# Tuning a minibinder against a bacterial sugar N-acetyltransferase

The target is UDP-4-amino-4,6-dideoxy-N-acetyl-beta-L-altrosamine N-acetyltransferase from Campylobacterales.

Target sequence: MIQLHNFTTLDVSQKELILSWRNHPTVRKWMINDNEISLEEHLHFIDLLGTKTNSCYCLVQNESQYIGVINLTHIHNNSAELGIYANPDMRGVGSVLMTALIDYASTLGISHLVANVFITNVRAQKLYQKFEFTEIRRIESNKKKMMTLERKL

Starting binder: MLTEEERREARELLEKIRRFVEENEDLEQFREAARDLRRLEAEEEGMSPEELRRLRGLYAEVRHFNGGSV

Predicted structure:
Amino acid sequence: MIQLHNFTTLDVSQKELILSWRNHPTVRKWMINDNEISLEEHLHFIDLLGTKTNSCYCLVQNESQYIGVINLTHIHNNSAELGIYANPDMRGVGSVLMTALIDYASTLGISHLVANVFITNVRAQKLYQKFEFTEIRRIESNKKKMMTLERKL
Amino acid sequence: MLTEEERREARELLEKIRRFVEENEDLEQFREAARDLRRLEAEEEGMSPEELRRLRGLYAEVRHFNGGSV
């Protein structure tokens, strides 16, 4: 049974858990900001989310286990940008997280999903391809080159 | 009114956010942040404590943006 816990409802230990995942080297290296985030910054970020209407971040629980984070950002005109990162101590949860994200987006009336991914992140690209995302553009002006993928729901 | 230390912090945060936004201008989430930045830059001379809180939040936000992890 999949459960979603909005970041704005998390207790302290859950906030610290997701920060430890975000800062884990295997996760952090694929973020636009690949430096560690302090607990203070993390708490400011979560507090900000309580005032935003166009972004959602959720801790994903499968049965008794926290398996990762999903987010929808820049929600506008039934479109949203997505993000996902897995609990770094687990393997093979990407498909479960993506399924949970797509289901959640549908409940919000979102019919168009966009993802940005580093060109070097082959694992993420394969996951997006599995879920019928297609490349629509390349972003080559960044320090690390990226591509944009989309899927209509 | 902001203290002298808080005014220094605000200037530093504005510069740090601008750098992030400029480095990532092709991404929609950073374009939104750029618009927020421009509003706060216009208020720099008379920035209120509330605006400084928003600026700190904006800085934290741009540092959290996902770049395609999985």

All structures and binding effects described here are computed predictions, not measurements.

## The C-terminal tail and the helices

Problem: Does F65→V, in the binder's tail, make a better or a worse binder?

Solution: A worse one, by prediction. F65 only grazes the target's M31 and I32, whereas valine packs on I32 and forms a backbone hydrogen bond with it. Elsewhere, binder L27 and V70 lose packing on target N116 and I84, which may outweigh that gain. The starting design remains the parent, the best so far, and only a mutant that beats it replaces it.

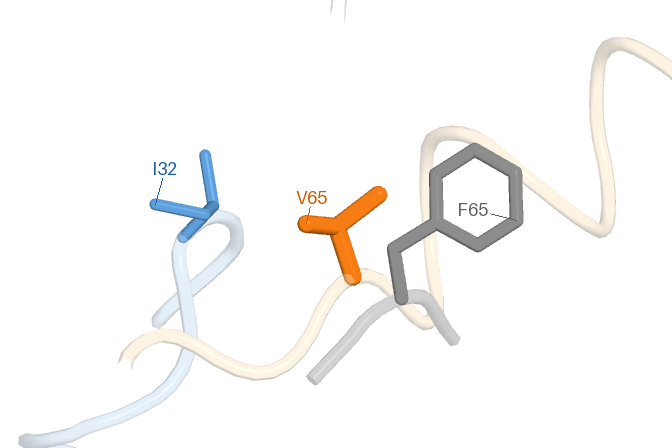
F65→V beside target I32, with the old side chain gray, the new one orange and target residues blue. The close-ups each come from a single predicted structure, whose polar contacts are dashed; some don't hold up in repeat predictions, and the text doesn't count them.

Problem: Would Q29→F, H64→F and G67→Y together leave binding unaffected?

Solution: No, predicted binding drops sharply, and the mutant has no reliable pose. In the parent, Q29 packs on target E81, H64 hydrogen-bonds to target H42, and G67 lies near target W30 and F118. Phenylalanine cannot make the histidine's bond, and tyrosine may crowd the tail, but no single swap can be blamed.

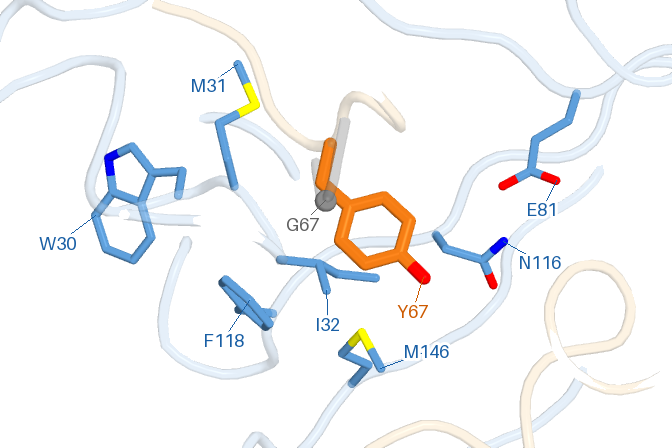
G67→Y with target W30, M31, I32, E81, N116, F118 and M146.

Problem: Does pairing A60→G with F65→A improve binding, or is it a liability?

Solution: Neither; it is predicted to be neutral. Glycine gives up A60's helix 3 packing on target E41, H44 and F45, while A65 packs and bonds with target I32 as valine did. Losses and gains may cancel, and the parent stays.

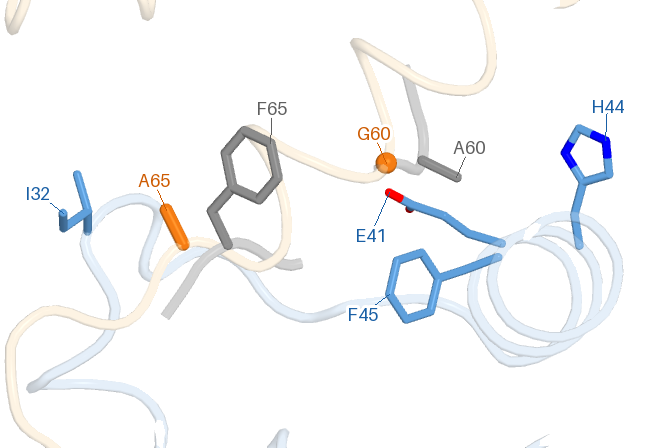
F65→A and A60→G with target I32, E41, H44 and F45.

Problem: Are L27→F and V70→K likely to strengthen binding?

Solution: No, they probably weaken it greatly, and no convincing complex emerges. L27, in the loop after helix 1, normally rests on target N116, I139 and M146, and the terminal V70 on target I84, A124 and L127. Either extra bulk at the first site or charge at the greasy second could be responsible.

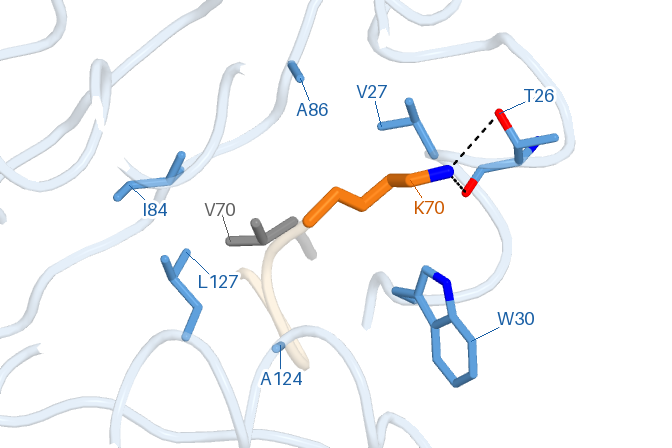
V70→K with target T26, V27, W30, I84, A86, A124 and L127.

Problem: Do R35→H, G68→F and S69→E make a better or a worse binder?

Solution: A far worse one in the model. Position 35, in helix 2, makes little contact either way. F68 reaches hydrophobic target residues including L82, I84 and Y128, while E69 trades target M31 for V27 and new backbone bonds. But binder H64 loses its bond to target H42, and V70 leaves target I84, suggesting that the new contacts come from displacing the tail.

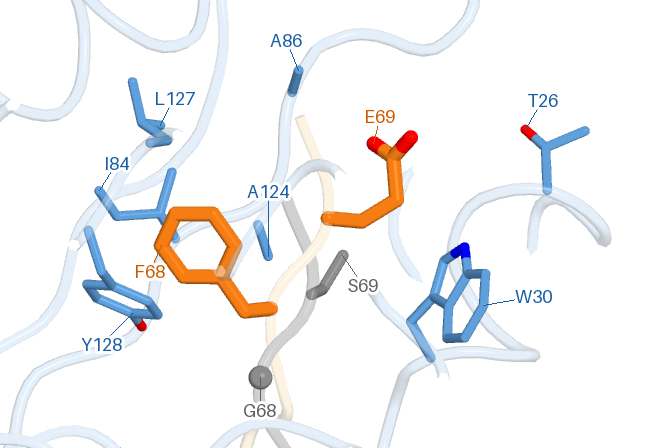
G68→F and S69→E with target T26, W30, I84, A86, A124, L127 and Y128.

## Helix 3 and the loop after helix 1

Problem: Is it true that R63→Y would leave binding unaffected?

Solution: No, binding is expected to drop. R63, in helix 3, forms a salt bridge with target E41 and a hydrogen bond to the backbone of target E36. Tyrosine adds packing on target I37, but loses the E36 bond and offers E41 only a neutral hydrogen bond. This site seems to prefer a positive charge.

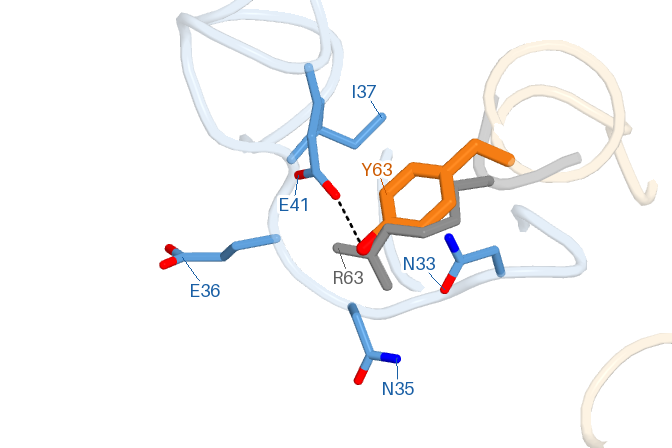
R63→Y with target N33, N35, E36, I37 and E41.

Problem: Do E23→Y, E32→K and E61→Y improve binding, or are they a liability?

Solution: They are a severe predicted liability, leaving the binder's placement uncertain. The parent's E23 only brushes target N142, but E32 hydrogen-bonds to target N54 and H74, and E61 pairs with target K52. Removing both acids and adding a lysine near K52 may cause repulsion, though these swaps cannot be separated.

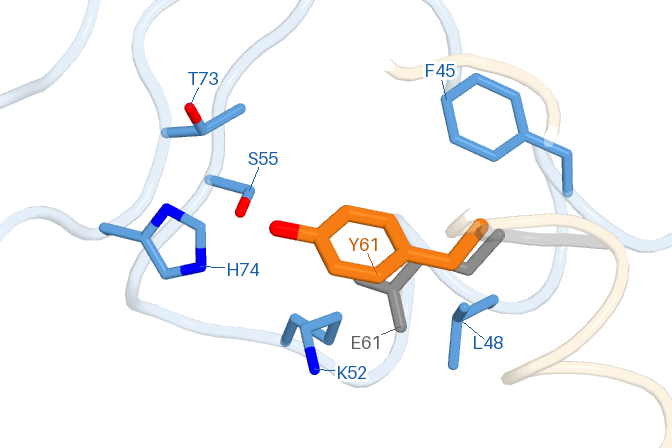
E61→Y with target F45, L48, K52, S55, T73 and H74.

Problem: Is E61→L likely to strengthen binding?

Solution: Yes, the model says so. Leucine keeps glutamate's packing on target F45, L48 and K52 but gives up the K52 salt bridge, which binder E32 takes over. A hydrophobic side chain plausibly suits F45 and L48 better than a carboxylate does. This mutant becomes the parent.

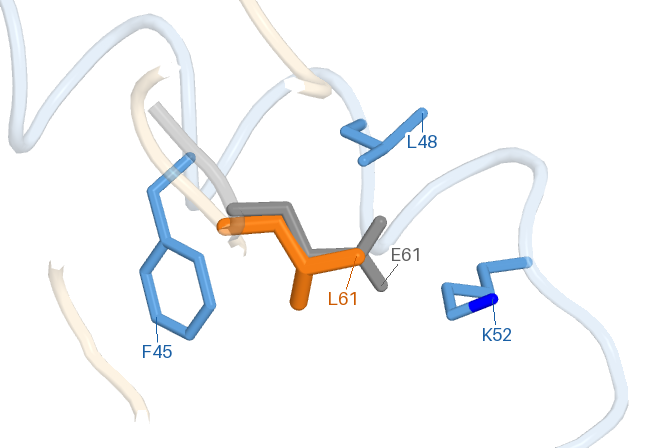
E61→L with target F45, L48 and K52.

Problem: Does E25→P turn this into a better or a worse binder?

Solution: Neither; predicted binding stays comparable. Neither residue makes lasting contact with the target from this loop position. Its neighbors N24 and D26 gain contacts with target S141 and I139, without a clear benefit, so the swap is set aside.

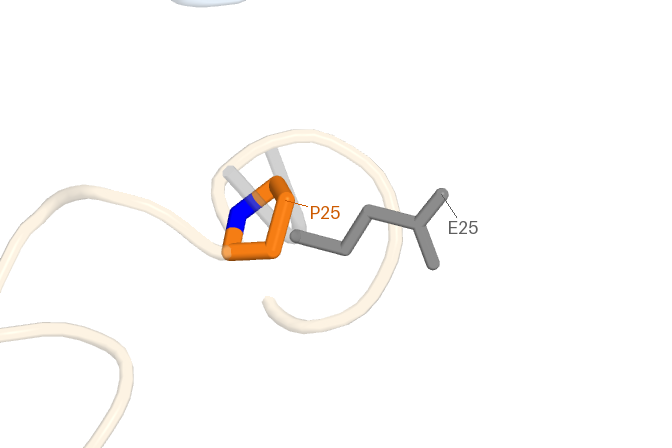
E25→P, with no target residue close enough to draw.

Problem: Would R53→F leave binding unaffected?

Solution: No, computed binding falls steeply. R53, in helix 3, forms a salt bridge with target D47, which phenylalanine hardly reaches. Binder F65 and G67 also lose backbone bonds to target I32 and W30, so this charge pair may help position both helix and tail.

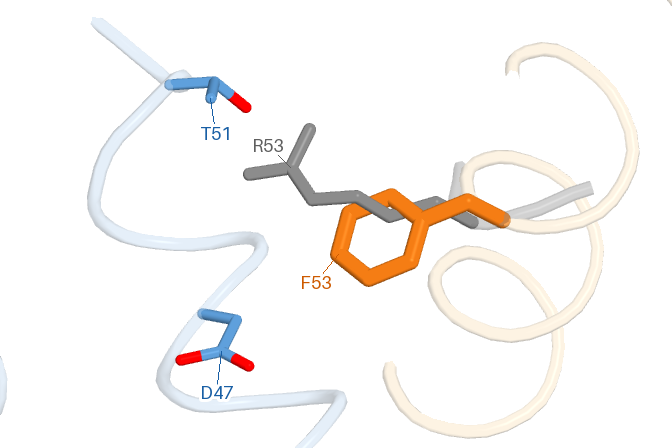
R53→F with target D47 and T51.

Problem: Do D26→A and R56→A help binding, or hurt it?

Solution: They are predicted to hurt it badly. A26 packs on target I139, which D26 only skims in this parent, but A56 largely loses the arginine's packing on target H44. Binder R53 also loses its salt bridge to target D47. Helix 3 may have loosened, although neither swap is tested alone.

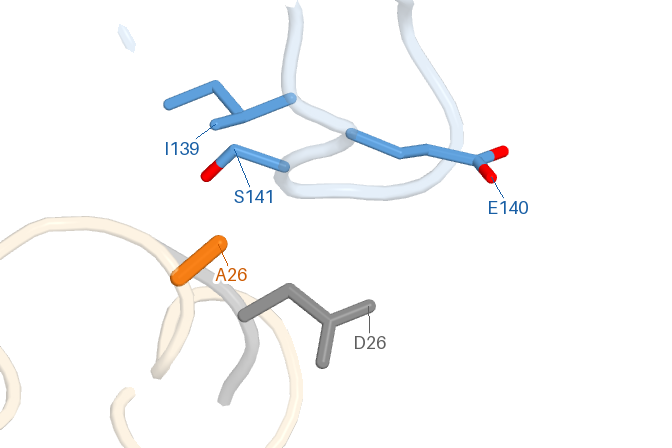
D26→A with target I139, E140 and S141.

## Helix 2, helix 3 and the tail

Problem: Are Q29→K and R63→K likely to strengthen binding?

Solution: Yes, stronger binding is predicted. In helix 2, K29 adds a salt bridge to target E81 while giving up glutamine's contacts with target H74 and N116. K63 keeps the E41 salt bridge but loses hydrogen bonds to target N33 and E36. The new charge pair is a plausible cause, though the swaps arrive together. Both join the parent.

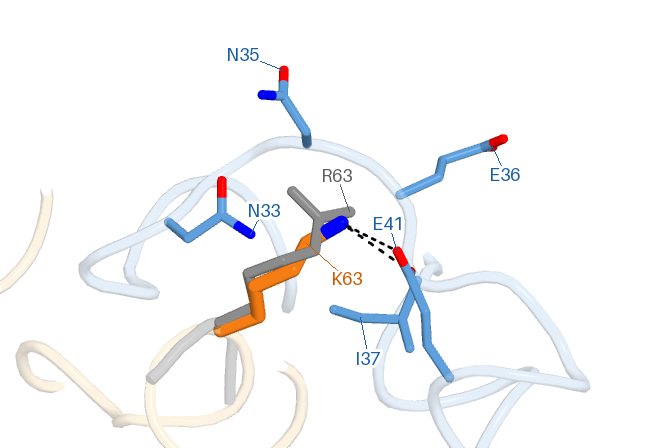
R63→K with target N33, N35, E36, I37 and E41.

Problem: Does N66→E make a better or a worse binder?

Solution: A worse one, according to the model. Like asparagine, glutamate packs on target M31 and bonds to the backbone of I84, and it adds contacts with target G83 and N71. Binder K63 stops packing on target N33. Tucking a charge into this part of the tail may cost more than the extra contacts return.

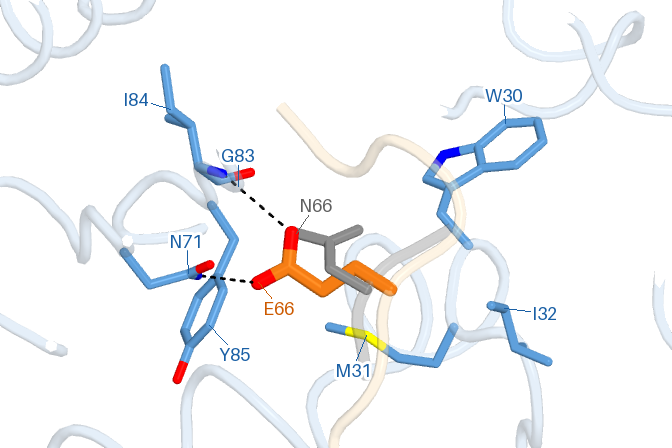
N66→E with target W30, M31, I32, N71, G83, I84 and Y85.

Problem: Is it true that L61→I and S69→L would leave binding unaffected?

Solution: No, predicted binding plunges. Isoleucine retains only target K52, losing F45 and L48. L69 leaves the serine's place on target W30 for I84, A124, L127 and Y128, and binder E32 and D36 both lose salt bridges to K52. Either a poorer fit on helix 3 or a shifted tail could explain the fall.

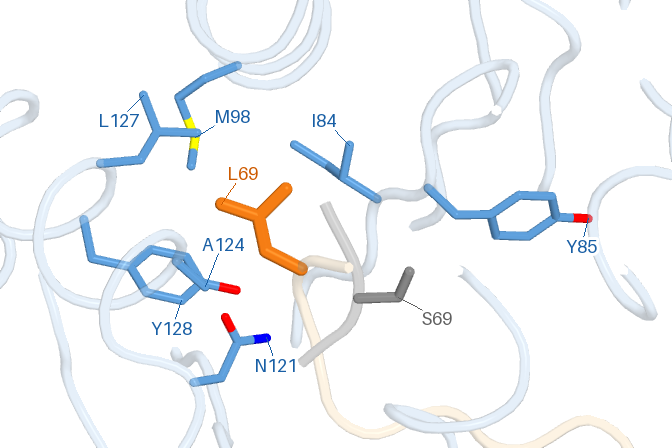
S69→L with target I84, Y85, M98, N121, A124, L127 and Y128.

Problem: Does E28→Q improve binding, or is it a liability?

Solution: It is a predicted liability. Both side chains pack on target H74 from helix 2, so the contacts do not explain the result. The negative charge may matter.

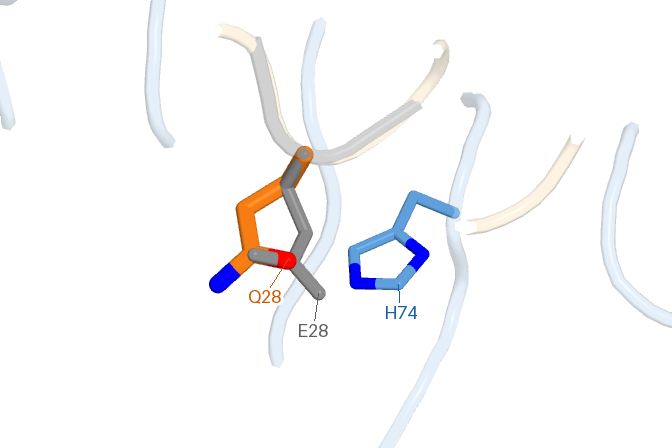
E28→Q with target H74.

Problem: Are R56→H and F65→Y likely to strengthen binding?

Solution: No, they are expected to weaken it. H56 still packs on target H44, and Y65 keeps the backbone bond with target I32. With those contacts preserved, the reason is unclear.

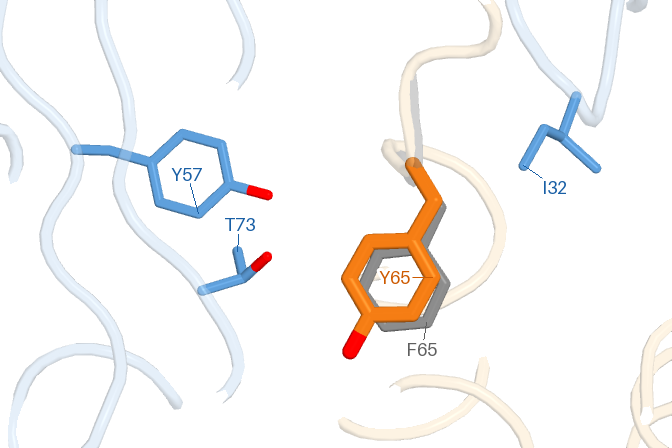
F65→Y with target I32, Y57 and T73.

Problem: Do G57→W and G68→N make a better or a worse binder?

Solution: A much worse one, as modelled. From helix 3, tryptophan packs on target F45, L48, L49 and K52, where glycine made almost no contact. N68 bonds to target I84, N116 and Y128 but loses glycine's backbone bond with W30. Binder E32 and D36 lose their salt bridges to K52, suggesting that the added bulk shifts the binder.

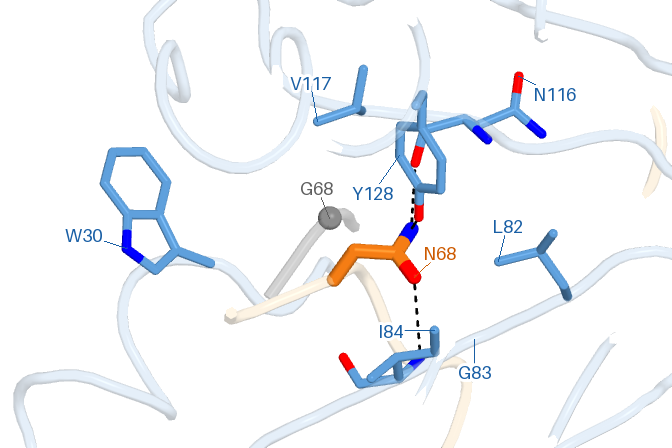
G68→N with target W30, L82, G83, I84, N116, V117 and Y128.

Problem: Would E25→P, K63→R and S69→A together leave binding unaffected?

Solution: No, predicted binding rises. The restored arginine keeps the salt bridge with target E41 and regains hydrogen bonds to target N33 and E36. A69 only brushes target W30, on which serine packed, and P25 still has no lasting contact. Proline was neutral in an earlier parent, which hints at the other two swaps without settling the credit. All three carry forward.

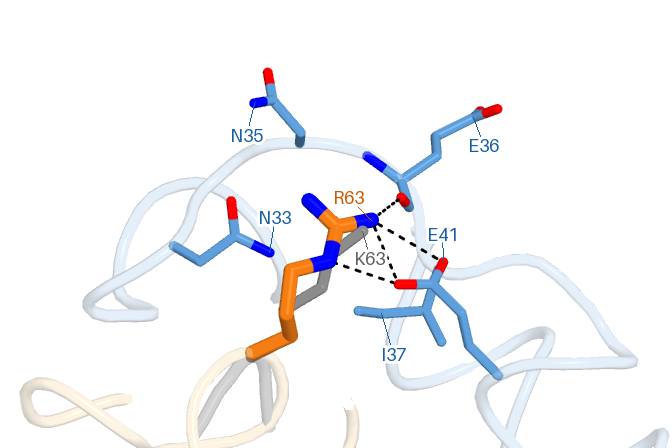
K63→R with target N33, N35, E36, I37 and E41.

Problem: Do K29→I, R54→Q and L61→V improve binding, or are they a liability?

Solution: They are a large predicted liability. I29 loses the salt bridge with target E81, and Q54 loses a faint helix 3 contact with target T51. V61, like isoleucine before it, keeps target K52 but misses F45 and L48. Binder R53 also parts from target D47. Several losses coincide, and the parent stays.

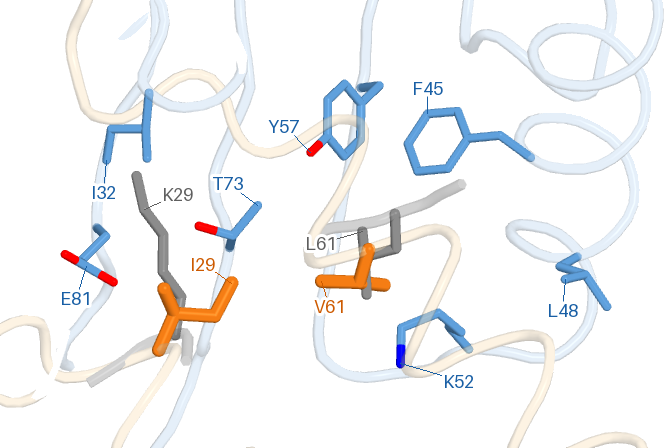
L61→V and K29→I with target I32, F45, L48, K52, Y57, T73 and E81.

## What this target wants

The best design carries E25→P, Q29→K, E61→L and S69→A, with arginine back at position 63. It has a confidently modelled interface and is predicted to bind far better than the start.

Final binder: MLTEEERREARELLEKIRRFVEENPDLEKFREAARDLRRLEAEEEGMSPEELRRLRGLYALVRHFNGGAV

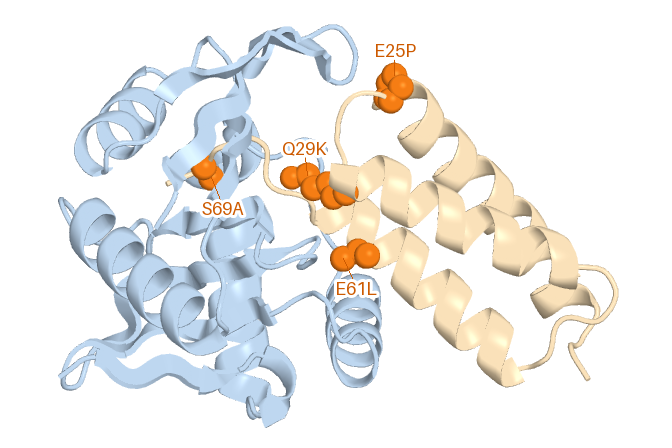
The whole final complex, with the target pale blue, the binder pale orange and side chains that differ from the start as orange spheres.

On helix 3, the predictions favor leucine at 61 against target F45 and L48, an arginine at 53 for target D47, and a positive side chain at 63 for target E41. Binder R56, A60 and H64 complete that face. Isoleucine and valine at 61 lose packing, though both appear only alongside other swaps.

On helix 2, the favored designs pair K29 with target E81, E32 with target K52, and E28 with target H74. In the preceding loop, L27 rests on target N116 and I139, while position 25 tolerates proline.

In the tail, the predictions favor phenylalanine over valine at 65, a neutral N66, small residues at 67 to 69, and V70 against target A124 and L127. The two glycines bind through their backbones, including to target W30. The predictions argue against removing the charges at 28, 53 and 63, and against combinations that enlarge the glycines or residue 69, even when the larger side chains touch more of the target.